# Antibody variants against zebrafish thioredoxin domain-containing protein 17

The target is thioredoxin domain-containing protein 17 from Danio rerio.

Target sequence (residues written without a prefix): MSKYEEVAVHGYEEFCKAVSDRKGKEIFAYFSGDKDEHGKSWCPDCVKAEPVVRAELPHLPEGTVFIYCQVGDRPYWKDSNNDFKKTLKLTGVPTLLRYGTPQKLVEEECFKADLVRMMFTED

Starting antibody Fv (heavy chain H: and light chain L:, each numbered sequentially): VH: QVQLVQSGAEVKKPGASVKVSCKASGYTFTVYAMHWVRQAPGQGLEWMGYINPLLDKTNYHQNFKDRVTMTRDTSISTAYMELSRLRSDDTAVYYCARNRRASLSDIVLDPWGQGTTVTVSS VL: DIVMSQSPSSLSASVGDRVTITCKSSQSLSNILMVPNPLAWYQQKPGKSPKLLIYWADKLESGVPDRFSGSGSGTDFTLTISSLQPEDFATYYCQQTFPPPTFGQGTKLEIK

The predicted pose of the binder on its target:
């Protein structure tokens, strides 16, 4: 049995469905700019942050859900009216958030391993 | 056992500077921001800013940004706040307070230091 | 900055009374539909530093007596002490927790 469930989604609609299917579970969500055909995000900070976040995933509490969300292409993200900015009030990518709380790490915070680990392990 | 212990009271003249220290113990100093909040006699609480010790980055309230400097020494788990060009209305108790969680998008302060009284008089 | 306004500025009450203190923000704190209200309550006794009581408007901090409770959303928040004890004589502050954080002016609670 895996310690945590990982779910990969693309876009706001898939993100909302992933959340609704897991009511009652603790959810951490990671938001990244879309990857190209070579697996590289258009977002340089996202490229830097992803290996750091993935290295810390083993520290997630048992039964936790980790949602990896590609938010969209760069033009979509730069639109100040995109669904993520309107509803979740995201200000940048990458963002790692504890869903249902105001707790998040934004941009450069996401590639500091000590912060990511603390985010996953603090009560 | 999380503790914040601040340096002692200071008496200063207008135009001088003061530097208050805040020594942390009982937790991983680098992953929690340290805030500074002051309280003038008989008045409420006024947030001055924070330092993120891991990133060595600060965020100052607009009212203090030209006069305040927040620093830290991670080797001794200590944060510092220096306020320059003091004037009589800077007379206050100055508190350090830890961000309760690692996230700076949710500023809840726990614990607080015991406070440092700074008196500015001519 | 988001302005936080507390009422009353002071009140006197007897041991055993139910006490309610209100806090109003200049703009809604419920801007994010899936996030609890970012509001905290602190207790400060004379000569002492503030102590956290409530976070996210209604969550009781560990070690705080259960006679304290918080409620509210949007712009209107309350702190309630269900049965006032002698050690509850203090000044109480609300604080919105978005950066930059801002505090209410405080409510002094005096025991008759």

Every structure and binding outcome here comes from computational prediction rather than measurement.

## CDR-L1 and the H:52 site in CDR-H2

The first mutant changes I to E at position L:32, and the modelled interface improves slightly. L:I32 only grazes the target's T87 and L88, and the glutamate makes no lasting contact with the target, so no new interaction of its own accounts for the gain. One reading is that this position is largely exposed to water, where a charged side chain is more comfortable than a hydrophobic one. This mutant becomes the baseline, the best design so far, on which further changes are made and judged.

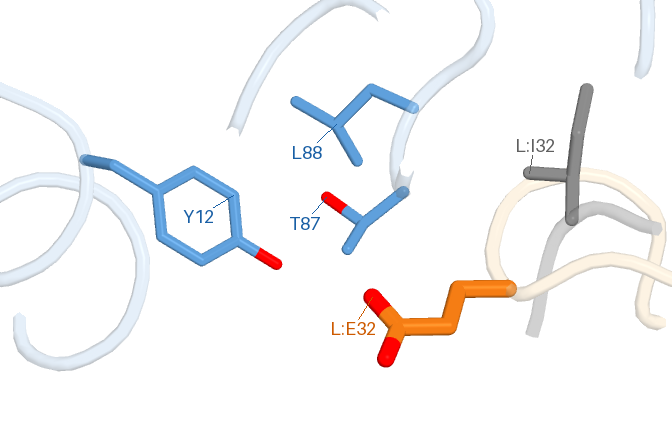
The change from I to E at position L:32 near target Y12, T87 and L88, with the old binder laid onto the new pose, the old side chain gray, the new one orange and target residues blue. In every panel, a dashed line is a polar contact in that particular model; the description keeps to bonds found in a majority of the models.

With N to M at position H:52, the design is predicted to bind about as well as the baseline. The asparagine brushes target E109, whereas the longer, nonpolar methionine rests against L115 on a target helix. Nearby, H:K57 gains a salt bridge to E109, while H:L55 loses its packing against E108. These gains and losses may cancel, and the change is not kept.

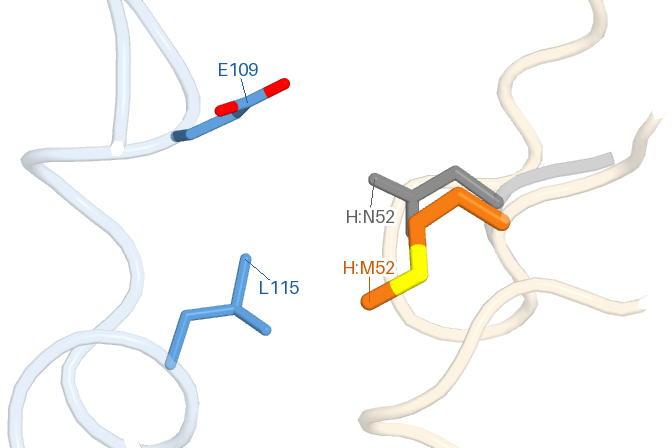
N to M at position H:52, with target E109 and L115.

Changing N to K at position H:52 gives what is expected to be a much weaker binder. The lysine turns a faint contact with E109 into a salt bridge, and CDR-H3 adds polar bonds to E122 and the P102 backbone. However, packing is lost between H:V31 and D114, H:Y32 and M118, and H:S103 and K104. Accommodating the lysine may shift the heavy chain enough to loosen its fit, a cost that an attractive charge pair need not repay. The baseline keeps its asparagine.

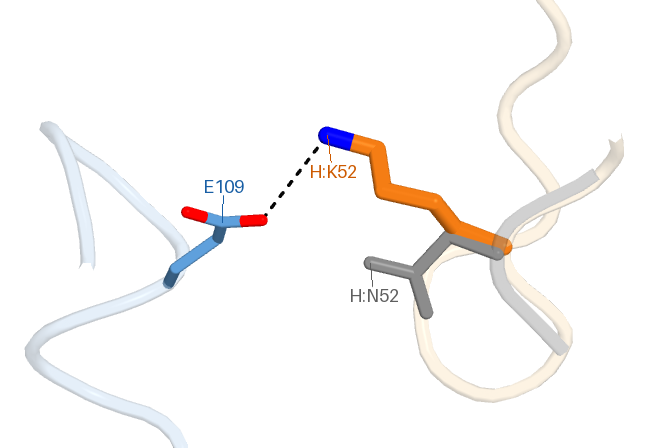
N to K at position H:52, with target E109.

Back in the light chain, E to F at position L:32 makes the design less likely to bind, by the model. Where the glutamate has no steady partner, the phenylalanine lies against target K89, and the L:M34 backbone gains hydrogen bonds to those of G100 and T101. In exchange, H:D106 and L:W56 lose their packing against Q103, and L:L33 comes away from L88. The ring may draw CDR-L1 into an arrangement that compromises the hold on Q103. L:E32 stays.

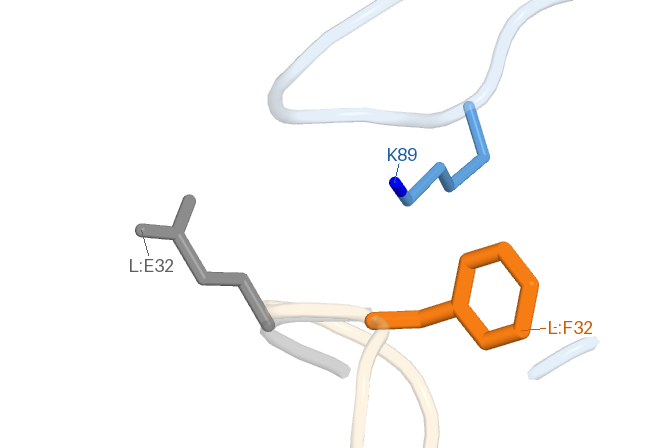
E to F at position L:32 beside target K89, with the old binder laid onto the new pose.

## The target's G100 to Q103 loop and the helical surface

A conservative change, V to L at position L:35, is predicted to bind slightly better. Both side chains only skim target G100, so the contacts do not explain the difference. Leucine is longer and branches farther from the backbone, which might let the loop settle more easily. L:L35 is carried forward.

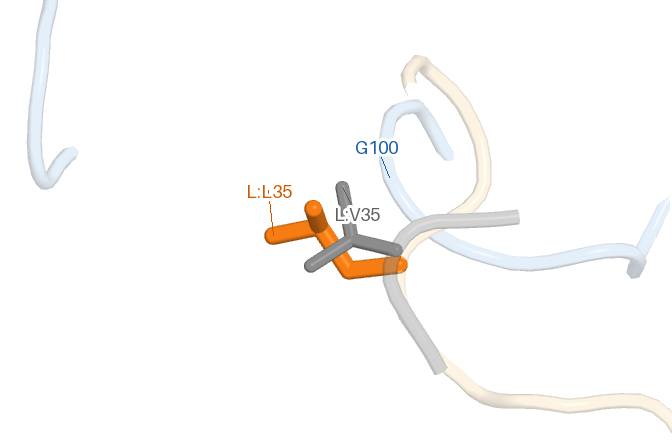
V to L at position L:35, with target G100.

The next mutant combines R to L at position H:101 with M to I at position L:34, and the modelled interface deteriorates sharply. H:R101 lies against Q103 and E122 and donates a hydrogen bond to the D123 backbone. Leucine preserves the packing but has no side-chain donor, and neighboring H:R100 takes up a bond to D123 instead.

In the light chain, L:I34 settles against T101 and P102, where methionine only grazes G100, and L:L33 moves from T87 to L97 and Y99. The contact of H:V31 with M118 and the hydrogen bond from H:D106 to Q103 both disappear. The rearrangement spans both chains, and neither change can be blamed alone. Both are dropped.

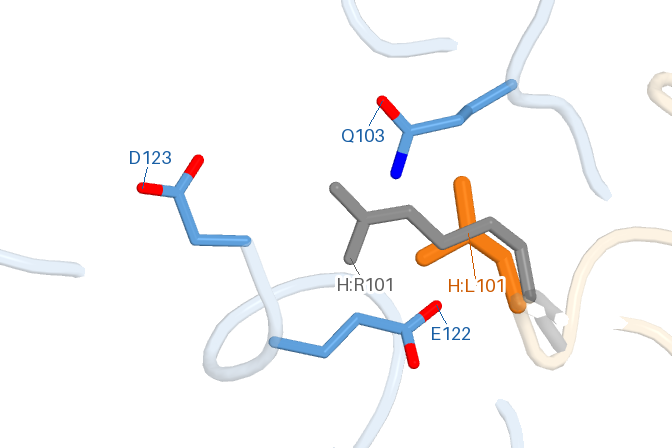
R to L at position H:101, with target Q103, E122 and D123.

Pairing L to I at position H:54 with P to Q at position L:36 yields a design expected to be a stronger binder. H:I54 meets K112 and L115 just as the leucine does. L:P36 rests on T101 and P102, while L:Q36 keeps the T101 contact and forms a backbone-to-backbone hydrogen bond with G100. L:P38 now covers P102.

Replacing proline frees the backbone and restores an amide hydrogen, which plausibly helps it pair with a target loop. The isoleucine may also contribute through its shape, so the credit belongs to the pair. Both changes enter the baseline.

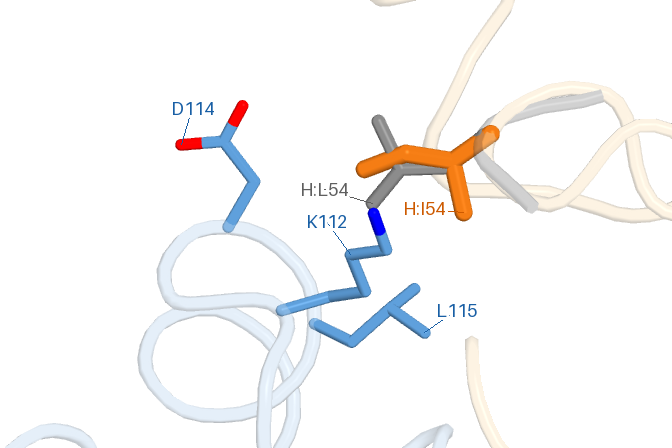
L to I at position H:54, with target K112, D114 and L115.

Predicted binding is essentially unchanged by N to L at position H:52 together with P to V at position L:38. H:52 trades a light touch on E109 for one on L115, and H:K57 again gains a salt bridge to E109. Valine takes over the proline's contact with P102, which L:Q36 also reaches. Against this, Q103 loses its packing with H:R101 and H:D106 and its hydrogen bond to the latter. A gain at the helices may be offset at the loop, and the baseline stands.

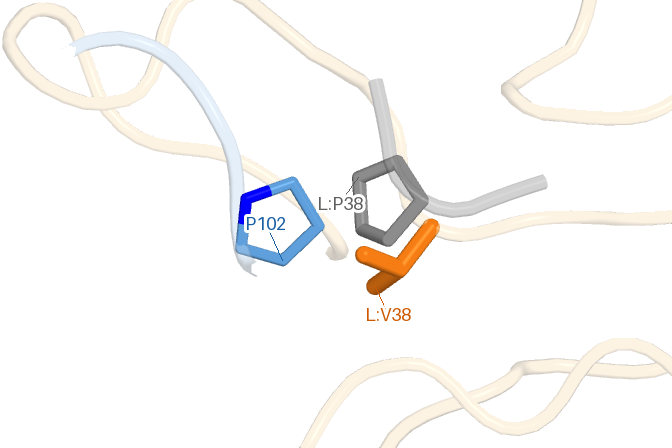
P to V at position L:38, with target P102.

A mutant carrying R to N at position H:101 and L to T at position L:35 is about as likely to bind as the baseline, by the model. The short asparagine gives up the arginine's packing and its bond to D123, but forms a hydrogen bond with Q103. L:T35 retains the backbone bond that L:L35 now makes with G100 and adds one through its hydroxyl. Elsewhere, H:V31 loses L115 and L:P38 loses P102. Arginine thus appears replaceable at H:101, at least by a polar residue in this pairing. Neither change is retained.

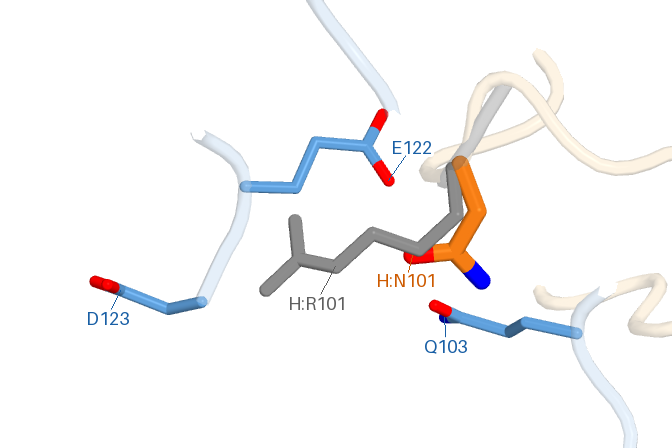
R to N at position H:101, with target Q103, E122 and D123.

## CDR-H3 and its neighbors around Q103 and E109

When N to L at position H:52 comes with S to V at position H:103, the design is predicted to bind better. As before, H:L52 lightly touches L115 instead of E109, and H:K57 pairs with E109. That bridge appears with either methionine or leucine at H:52, suggesting that a nonpolar residue leaves the glutamate available to H:K57.

H:V103 stays against Q103 but gives up the serine's packing and hydrogen bond with K104. H:Y32 gains packing and a hydrogen bond with E122, while L:P38 loses P102. The earlier pairing with H:L52 makes little difference, which hints at a role for valine, but neither change is tested alone. Both join the baseline.

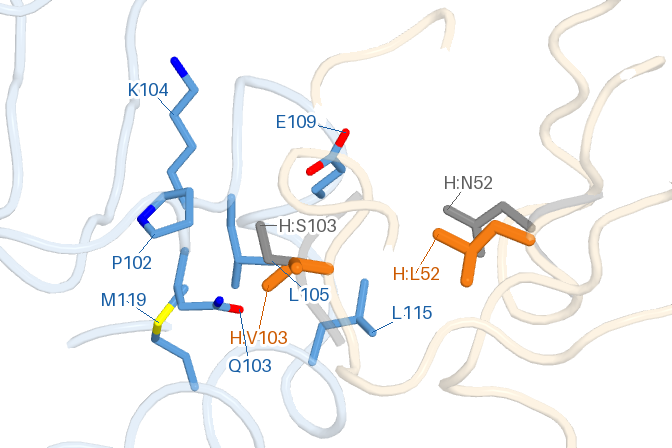
S to V at position H:103 and N to L at position H:52, with target residues including Q103, K104, E109 and L115.

The modelled interface holds steady with Q to K at position L:36. In this baseline the glutamine simply rests against T101, and lysine does the same, with no evident partner for its charge. H:R101 moves away from the like-charged target R98 but also loses packing with Q103 and D123. Either long polar side chain seems acceptable at L:36, and glutamine remains.

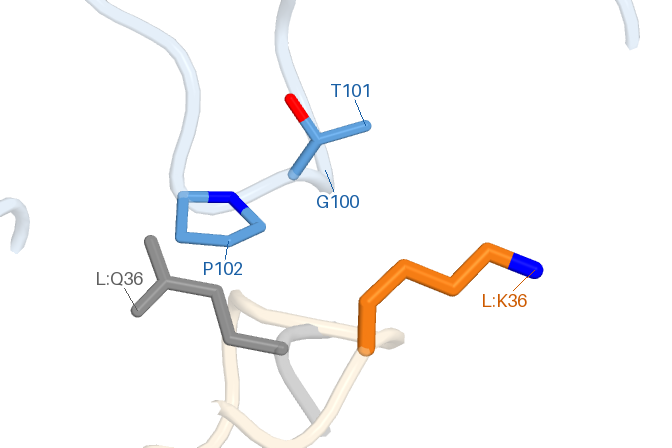
Q to K at position L:36, with target G100, T101 and P102.

Changing L to R at position H:104 is expected to make neither a stronger nor a weaker binder. Leucine lies against E109, and arginine keeps that contact while adding a salt bridge. However, H:K57 loses its own bridge to E109, so the glutamate has in effect changed partners. H:R101 and L:Q36 gain hydrogen bonds to Q103, while H:R101 loses packing with Q103 and D123. A salt bridge that displaces another may add little, and the leucine stays.

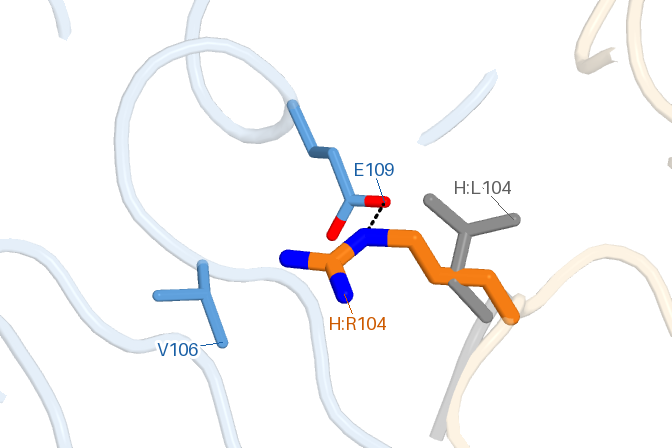
L to R at position H:104, with target V106 and E109.

## The L115 helix, the target's tail and the P102 loop

With I to Q at position H:54 and Q to N at position L:36, the design is far less likely to bind, by the model. In the baseline, H:I54 fits against K112, D114 and L115, and L:Q36 against T101. The mutant cannot be placed reliably on the target, so there are no new contacts to interpret. A polar amide may be a poor substitute for leucine or isoleucine beside L115, but the shorter side chain at L:36 could also matter. Both changes are discarded.

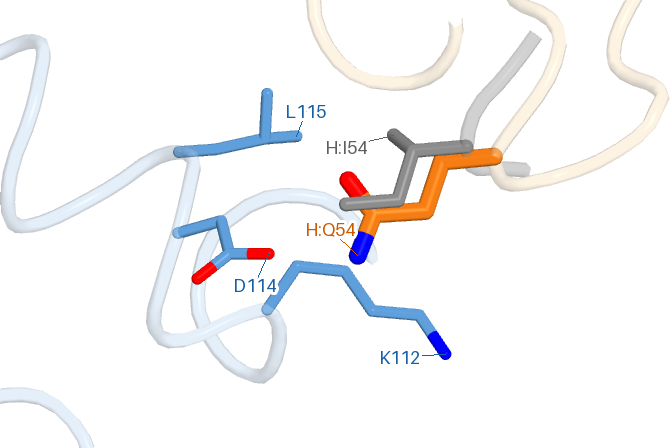
I to Q at position H:54, with target K112, D114 and L115.

R to K at position H:101 leaves predicted binding about level. Lysine preserves the packing against Q103 and E122 and the hydrogen bond to the D123 backbone, and it too sits near the positive R98. It lacks the arginine's packing with D123 and bond to the E122 backbone, while L:Q36 gains contact with P102. A long hydrogen-bond donor appears to do much of the same job, and the baseline retains arginine.

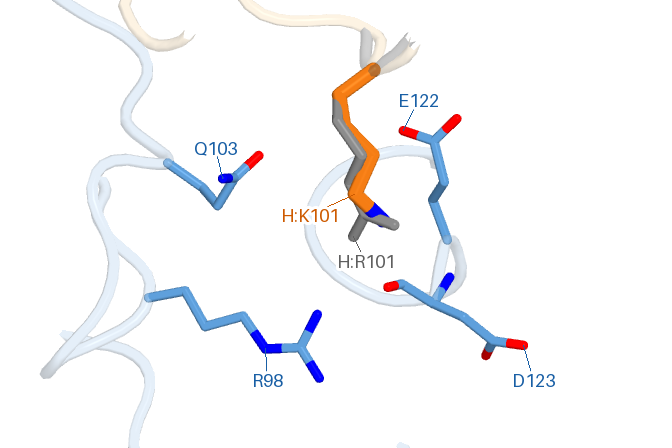
R to K at position H:101, with target R98, Q103, E122 and D123.

The combination of N to D at position L:31 and W to D at position L:56 is predicted to bind much worse. L:N31 only brushes K89, whereas L:W56 in CDR-L2 lies against P102 and Q103. Neither aspartate holds a steady contact with the target. H:Y32 also loses its packing and hydrogen bond with E122, although H:R101 gains a salt bridge there and H:V103 reaches K104 and L105. Aromatic rings pack well against proline, so losing tryptophan is the likelier cause, though the paired changes leave this unproven. Neither is kept.

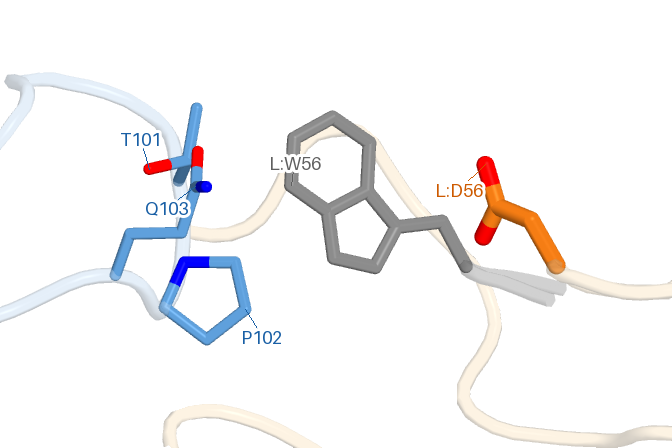
W to D at position L:56, with target T101, P102 and Q103.

## The whole interface

The best design overall carries H:L52, H:I54, H:V103, L:E32, L:L35 and L:Q36. It is predicted to bind far better than the starting design, and its interface is modelled with confidence.

Its sequence: VH: QVQLVQSGAEVKKPGASVKVSCKASGYTFTVYAMHWVRQAPGQGLEWMGYILPILDKTNYHQNFKDRVTMTRDTSISTAYMELSRLRSDDTAVYYCARNRRAVLSDIVLDPWGQGTTVTVSS VL: DIVMSQSPSSLSASVGDRVTITCKSSQSLSNELMLQNPLAWYQQKPGKSPKLLIYWADKLESGVPDRFSGSGSGTDFTLTISSLQPEDFATYYCQQTFPPPTFGQGTKLEIK

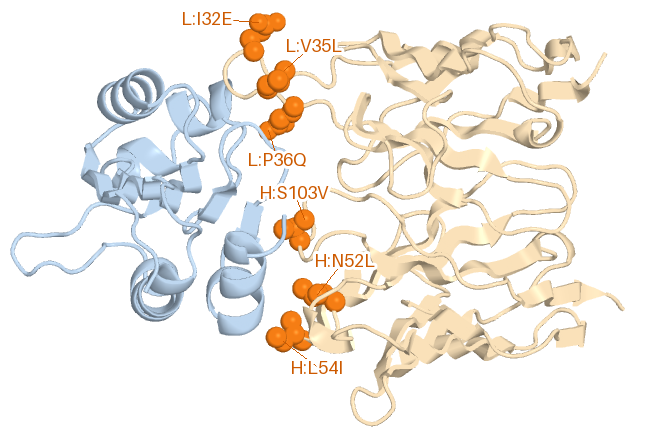
The whole final complex, with the target pale blue, the binder pale orange and the side chains that differ from the start as orange spheres.

On the target's helical surface, the predictions favor nonpolar and aromatic packing: H:V31 and H:I54 around D114 and L115, H:Y32 and H:A102 on M118, and H:L55 along E108, E109 and K112. H:K57 supplies a positive charge for E108 and E109, with leucine accommodated nearby at H:52. At the acidic tail, E122 and D123, they favor hydrogen bonds from H:Y32, the H:A102 backbone and a donor such as arginine or lysine at H:101.

Along the loop from T101 to K104, the favored design combines packing from aromatic L:W56 and compact H:V103 with hydrogen bonds from H:S105 and H:D106. In CDR-L1, the predictions lean toward a long polar residue at L:36 and, slightly, toward glutamate at L:32 and leucine over valine at L:35.

They disfavor lysine at H:52 and phenylalanine at L:32. Paired changes also caution against H:L101 with L:I34, H:Q54 with L:N36, and L:D31 with L:D56. Above all, the predictions favor preserving the fit around Q103, L115 and M118 over adding a salt bridge or ring contact that disturbs it.